The target is an ABM domain-containing protein from Gammaproteobacteria.

Target sequence: MGLVAINTVEIDPAPGTTAALQLRLDTLLETLNRTSGCAGYTLACPAGARATWLITGYWQCTERMTAHFELPCLAELFELASQRLLVRLCFRTFLLATPGTPPGDVKGIDARA

Starting minibinder: GEEELKKLVKKLLKEIEKYKLKNDKIKEAYLDFLKQRVHFKLKGYSEEIIEEAIEELKKKIFQ

Predicted starting complex, target first:
């Protein structure tokens, strides 16, 4: 089965919080990988001076991706924000493009503010 | 119908109060997160009804 969709969460950590934030996100990702129905969930931290971390979920079914946003474990992201371990979140979803097929349903449904 | 919508909105309003978010960018992210949940739970409802629910949540988040 092939991937058909991905979702992303961009995270800007608050200053001085990266170790604590990573521990909490590692636990969240373990739960997501076990319970969400995804093909995988990963965390990427920037190698350079940029502060933005990237969580990526990989999906073989778009409906399962959409449904997983109801999972209670995702509230952890907003708990982290309320505790000031992060200062920015951005949620996006993408459908994987098929080479040579006109984009008929690419939408700008993202949380960029 | 309408009773299911109102129950969902009440539940989400309580969640919004729990986090006491301050940052507008975080508030916008939370609204978008809730939009995904509303569209999923209320599959089959008219767009007008869904937008009404989302507007109520938006008002609570940004008050």
């Amino acid at each position: 089965m092939g991937l058909v969709a991905i979702n992303t969460v961009e995270i800007d950590p608050a200053p001085g919080t990266t170790a604590a934030l990573q521990l909490r996100l590692d636990t969240l990702l373990e739960t997501l990988n076990r319970t969400s129905g995804c093909a995988g969930y990963t965390l990427a931290c920037p190698a350079g001076a940029r502060a933005t971390w990237l969580i990526t979920g990989y999906w073989q079914c778009t409906e399962r991706m959409t449904a997983h946003f109801e999972l209670p474990c995702l509230a952890e992201l907003f708990e982290l924000a309320s505790q000031r371990l992060l200062v920015r979140l951005c949620f996006r979803t993408f459908l994987l493009a098929t080479p040579g097929t006109p984009p008929g349903d690419v939408k700008g449904i993202d949380a960029r503010a | 119908g309408e009773e299911e919508l109102k129950k969902l909105v009440k539940k989400l309003l309580k969640e919004i109060e729990k986090y006491k978010l301050k940052n507008d960018k975080i508030k916008e992210a939370y609204l978008d997160f809730l939009k995904q949940r509303v569209h999923f739970k209320l599959k089959g409802y008219s767009e007008e009804i869904i937008e009404e629910a989302i507007e109520e949540l938006k008002k609570k988040i940004f008050q």

All structures and outcomes here are computed predictions, and none has been checked by experiment.

The first mutant, F33->W with R37->V, is expected to make little difference to binding. Both positions lie in the binder's second helix. F33 rests against the target's hydrophobic F69, L74, F78 and F91; tryptophan loses L74 but adds a hydrogen bond to the F69 backbone, perhaps an even trade. Valine meets target F69 and E70, as arginine does. The starting design remains the incumbent, the best so far and the basis of the next mutant.

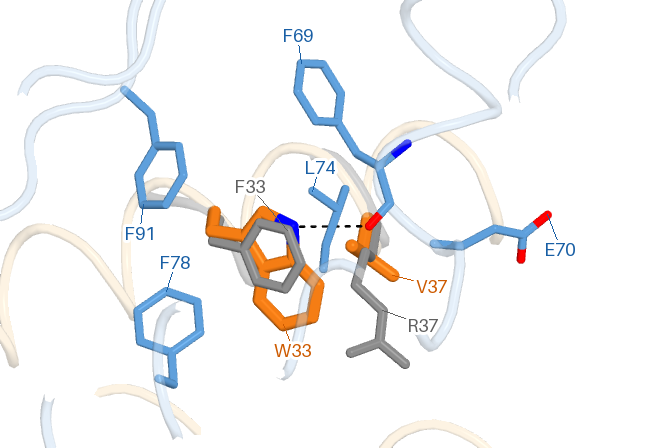
F33->W and R37->V beside target F69, E70, L74, F78 and F91, with old side chains gray, new ones orange and target residues blue. The close-ups each come from a single predicted structure, whose polar contacts are dashed; the text follows the consensus of the predictions, so the two can differ.

Combining Y19->Q, D32->Y and R37->Y is expected to hurt. In the incumbent, loop residue Y19 lies against target F78 and E79, R37 meets target F69 and E70, and D32 has no steady partner. The mutant cannot be placed reliably on the target, so its contacts cannot tell us which substitution is responsible.

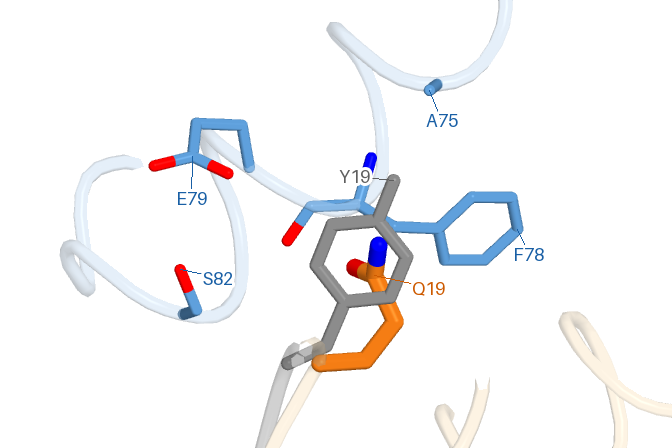
Y19->Q laid onto the incumbent's pose, near target A75, F78, E79 and S82.

On its own, R37->K leaves predicted binding about the same. Lysine keeps the positive charge but only grazes target F69 and E70, which suggests that arginine's closer fit contributes little here. The incumbent keeps R37.

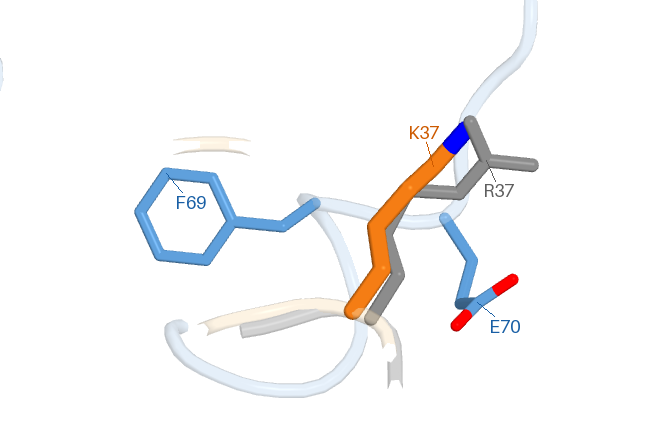
R37->K beside target F69 and E70.

The trio Y19->M, K25->F and I26->F is expected to hurt. Early in the binder's second helix, K25 only brushes target L89 and A113, whereas I26 nestles among target A81, V87, R88 and L89. A phenyl ring may be too bulky for that niche, but with three substitutions and no dependable model of the complex, the cause stays open.

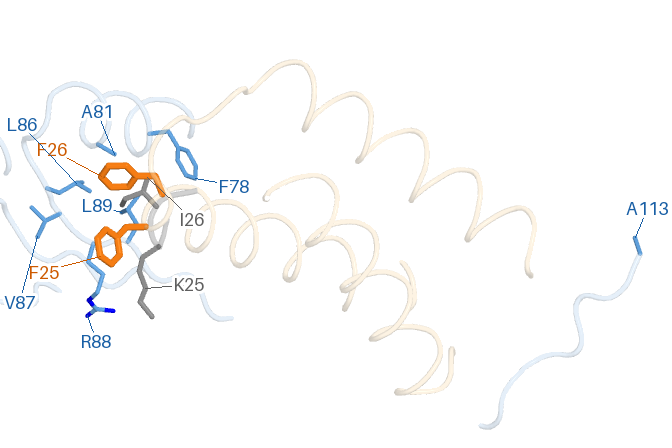
I26->F and K25->F with target A81, V87, R88, L89 and A113.

With D32->L alone, binding is predicted to suffer. The original aspartate, in the second helix, makes no lasting contact with the target, and the mutant has no trustworthy docked position. The contacts do not explain this result.

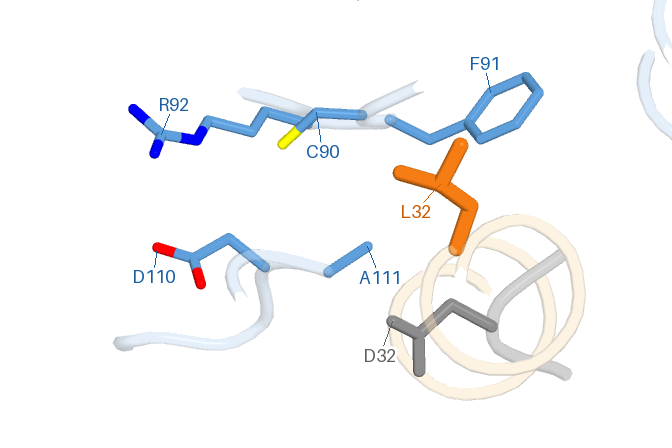
D32->L laid onto the incumbent's pose, near target C90, F91 and R92.

Pairing I26->Y with R37->K is expected to hurt, and leaves the binder's placement uncertain. Because R37->K alone is neutral, the tyrosine is the likely cause. The niche formed by target A81, V87, R88 and L89 appears to suit a compact, branched hydrocarbon better than a large ring with a polar tip.

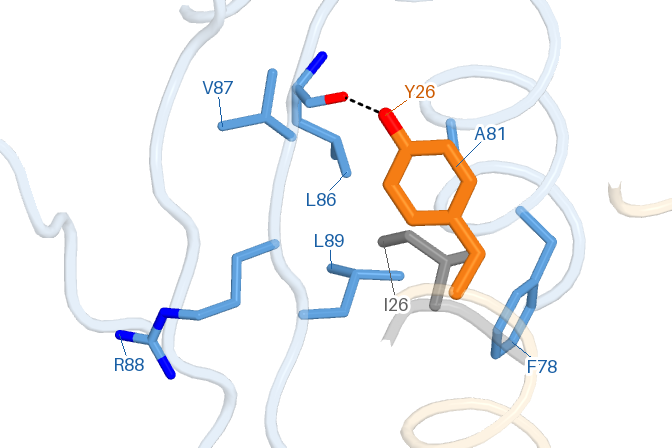
I26->Y among target A81, V87, R88 and L89.

For L21->A with F40->Y, the prediction hardly moves. The binder's loop residue L21 only skims target F78, A81 and S82, so alanine gives up little in losing them. On the second helix, tyrosine covers the same target residues as F40, namely T66, A67 and E70, with no evident gain from its hydroxyl. Neither substitution is kept.

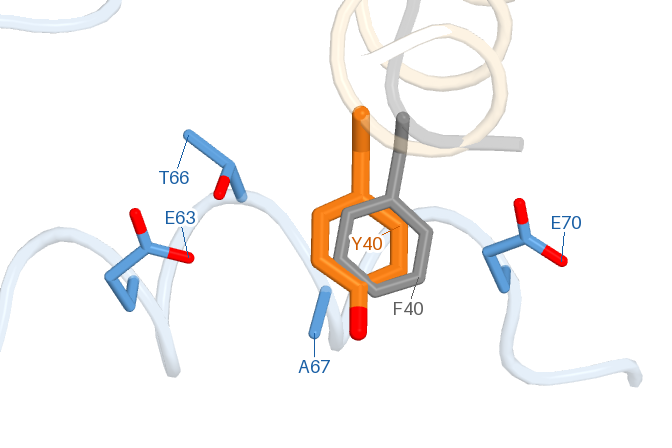
F40->Y beside target E63, T66, A67 and E70.

V38->I is expected neither to help nor to hurt. This second-helix position has no steady target contact with either side chain, so the extra carbon probably adds nothing to the interface. The starting design is still the incumbent.

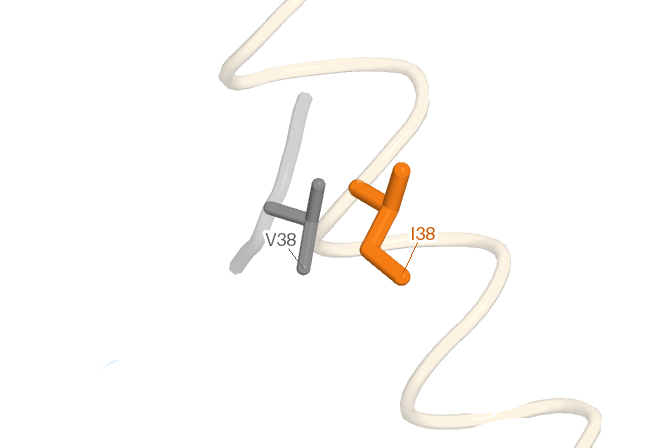
V38->I, with no target residue near enough to draw.

Together, Y19->W and K43->R are expected to help greatly. In the binder's loop, tryptophan lies against target A75 and F78, where tyrosine meets F78 and E79. K43's salt bridge to target E63 disappears, and arginine only grazes target T62 and L95.

The whole binder also shifts. Its K11 gains a salt bridge to target E70 and its I26 reaches target F78, while I26, F33 and R37 lose touch with target R88, L74 and E70, respectively. The broad indole ring may favor this new seating, but neither substitution is tested alone. Both pass into the new incumbent.

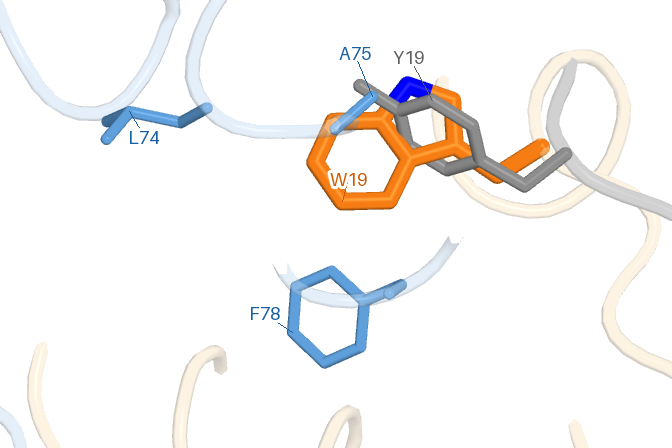
Y19->W near target L74, A75 and F78, with the old binder laid onto the new pose.

The combination of W19->Q, K22->P and K41->Q is expected to help. Glutamine at 19 keeps target F78 but loses A75. Proline gives loop position 22, previously unengaged, a contact with target A81, and may also stiffen the loop. In the second helix, K41 only brushes target T66, whereas Q41 hydrogen-bonds to target E70.

The binder shifts again. Its K20 gains a backbone hydrogen bond to target S82, and its I26 and F33 recover target R88 and L74, though some packing is lost elsewhere. Credit cannot be divided, but tryptophan at 19 is evidently dispensable in this setting. All three substitutions are carried forward.

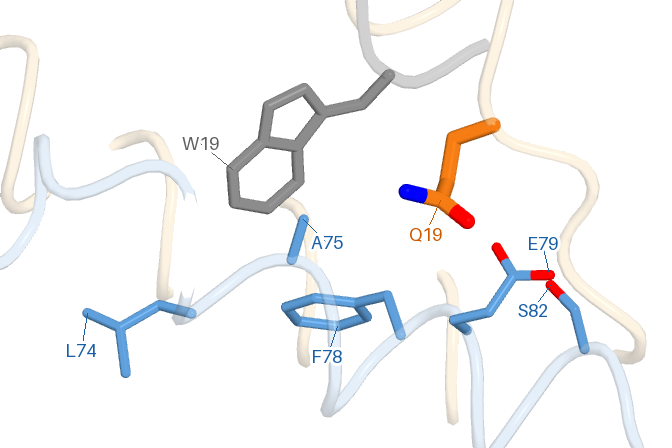
W19->Q near target L74, A75, F78, E79 and S82.

Making P22->S and Q41->R together is expected to hurt. Serine loses proline's contact with target A81, and arginine replaces glutamine's hydrogen bond to target E70 with a salt bridge. A looser loop could outweigh the new charge pair, although the two effects are not separated. The incumbent stands.

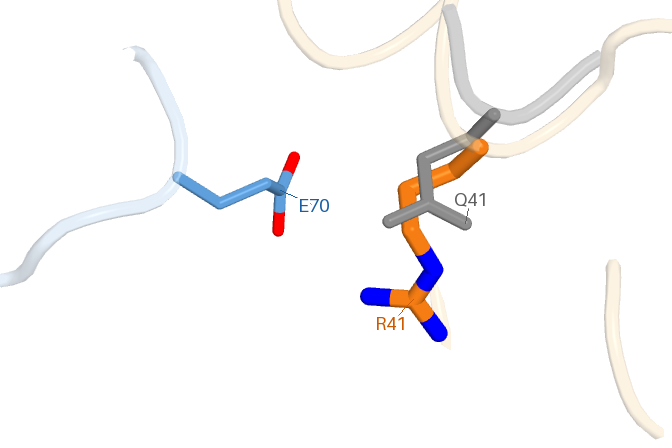
Q41->R beside target E70.

The mutant carrying I26->Q and R37->N is expected to hurt binding severely. In the incumbent, I26 touches target A81 and R88, while R37 lies along target F69 and forms a salt bridge with E70. No reliable arrangement emerges for the mutant. Putting a polar amide in isoleucine's niche and removing the charge opposite target E70 are both plausible costs, and neither substitution is kept.

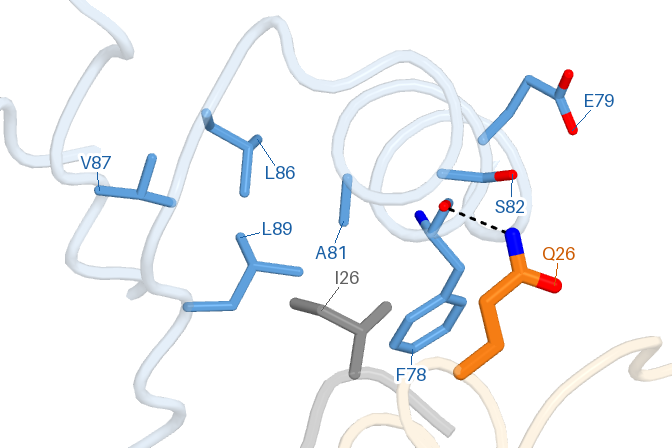
I26->Q among target F78, A81, S82, V87 and L89.

L8->Y, in the binder's first helix, is expected to help. Leucine has no steady target contact, but the longer tyrosine reaches target E70, resting against it and forming a hydrogen bond. A phenolic hydroxyl is a good donor to a carboxylate, which probably explains the gain. It comes even though binder Q41 loses its own hydrogen bond to E70, binder Q19 leaves target F78, and binder E15 ends up near the like-charged E70. Y8 joins the incumbent.

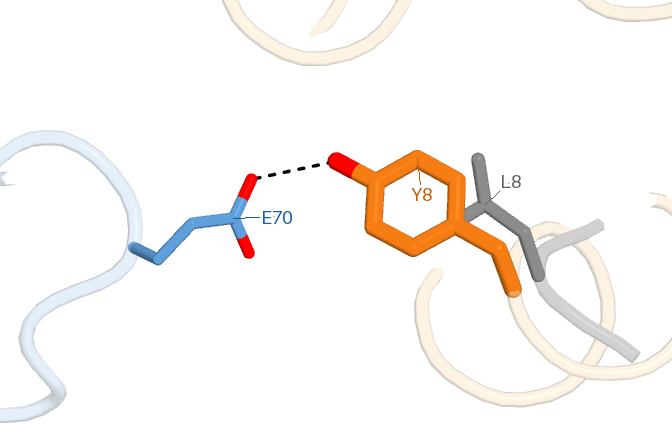
L8->Y beside target E70.

Y30->F has no appreciable predicted effect. Either ring, projecting from the second helix, sits against target F78, and binder Q19 regains its contact there too. The hydroxyl therefore seems unimportant, and the incumbent retains Y30.

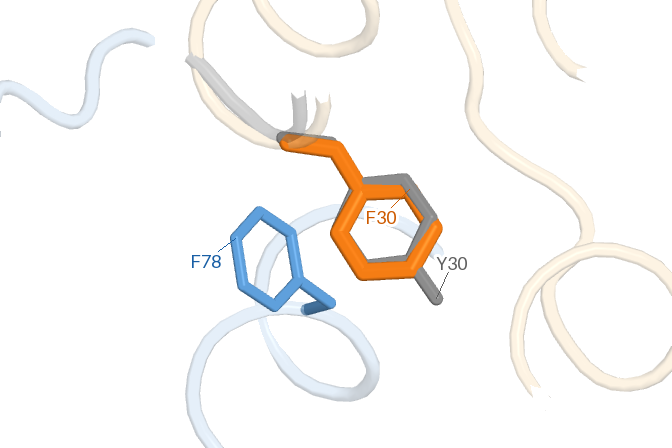
Y30->F beside target F78.

With Q41->P, expected binding stays level. Proline still touches target E70. Binder Q36 gains a hydrogen bond to the backbone of target F91 and binder I26 reaches target F78, while binder F33 loses target F69 and binder E15 no longer sits close to E70. Proline usually disrupts helices, but may be tolerated this near the end of the second one. Q41 stays.

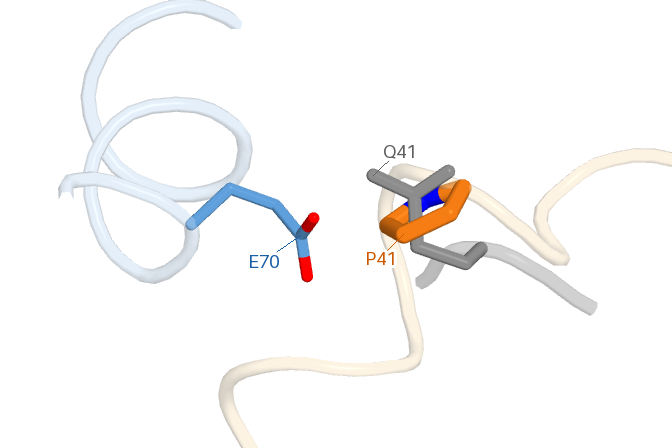
Q41->P beside target E70.

Y8->H is expected to hurt. The shorter histidine loses tyrosine's hydrogen bond and packing with target E70, and binder K11 and R37 lose their salt bridges to it as well. Binder Q41 recovers its hydrogen bond there, evidently without making up the difference. Since leucine also fails to engage from this position, reach seems to matter along with the ability to donate a hydrogen bond.

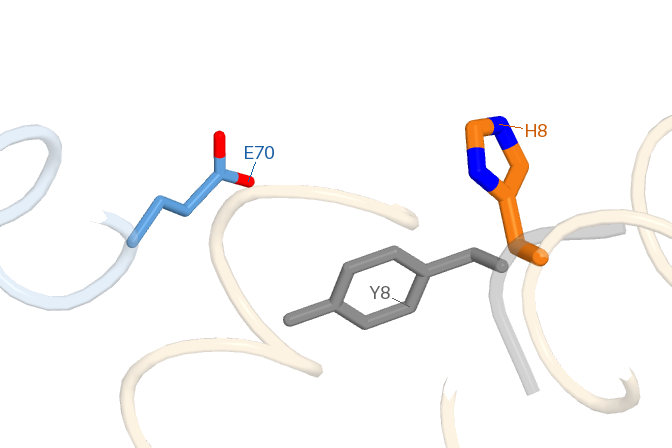
Y8->H beside target E70.

The best design overall is the incumbent established by L8->Y. It differs from the start by L8->Y, Y19->Q, K22->P, K41->Q and K43->R, has a confidently modelled interface, and is predicted to bind far better.

Final sequence: GEEELKKYVKKLLKEIEKQKLPNDKIKEAYLDFLKQRVHFQLRGYSEEIIEEAIEELKKKIFQ

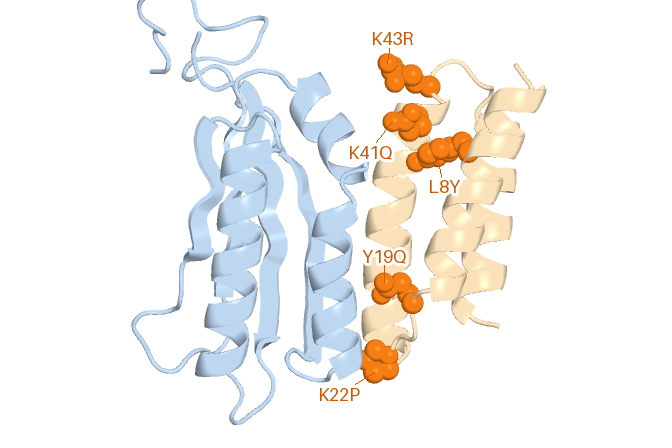
The whole final complex, with the target pale blue, the binder pale orange and the side chains that differ from the start as orange spheres.

For this target, the predictions favor a binder that covers the hydrophobic surface around F69, L74, F78 and F91 and offers polar partners to E70. The binder's second helix supplies most of the cover: aromatic rings at 30, 33 and 40, where related rings are tolerated, and a compact hydrophobic isoleucine at 26, against target A81 and R88. In the loop, the favored design has proline at 22 touching target A81 and a backbone hydrogen bond from K20 to target S82, though proline is only tested alongside other substitutions.

Around target E70, the clearest single preference is for tyrosine at binder position 8, accompanied by positive charges at 11 and 37, while position 41 accepts glutamine or proline. The predictions argue against histidine at 8, leucine in place of D32 and tyrosine at 26. On the weaker evidence of combined substitutions, they also disfavor phenylalanine or glutamine at 26 and serine at 22.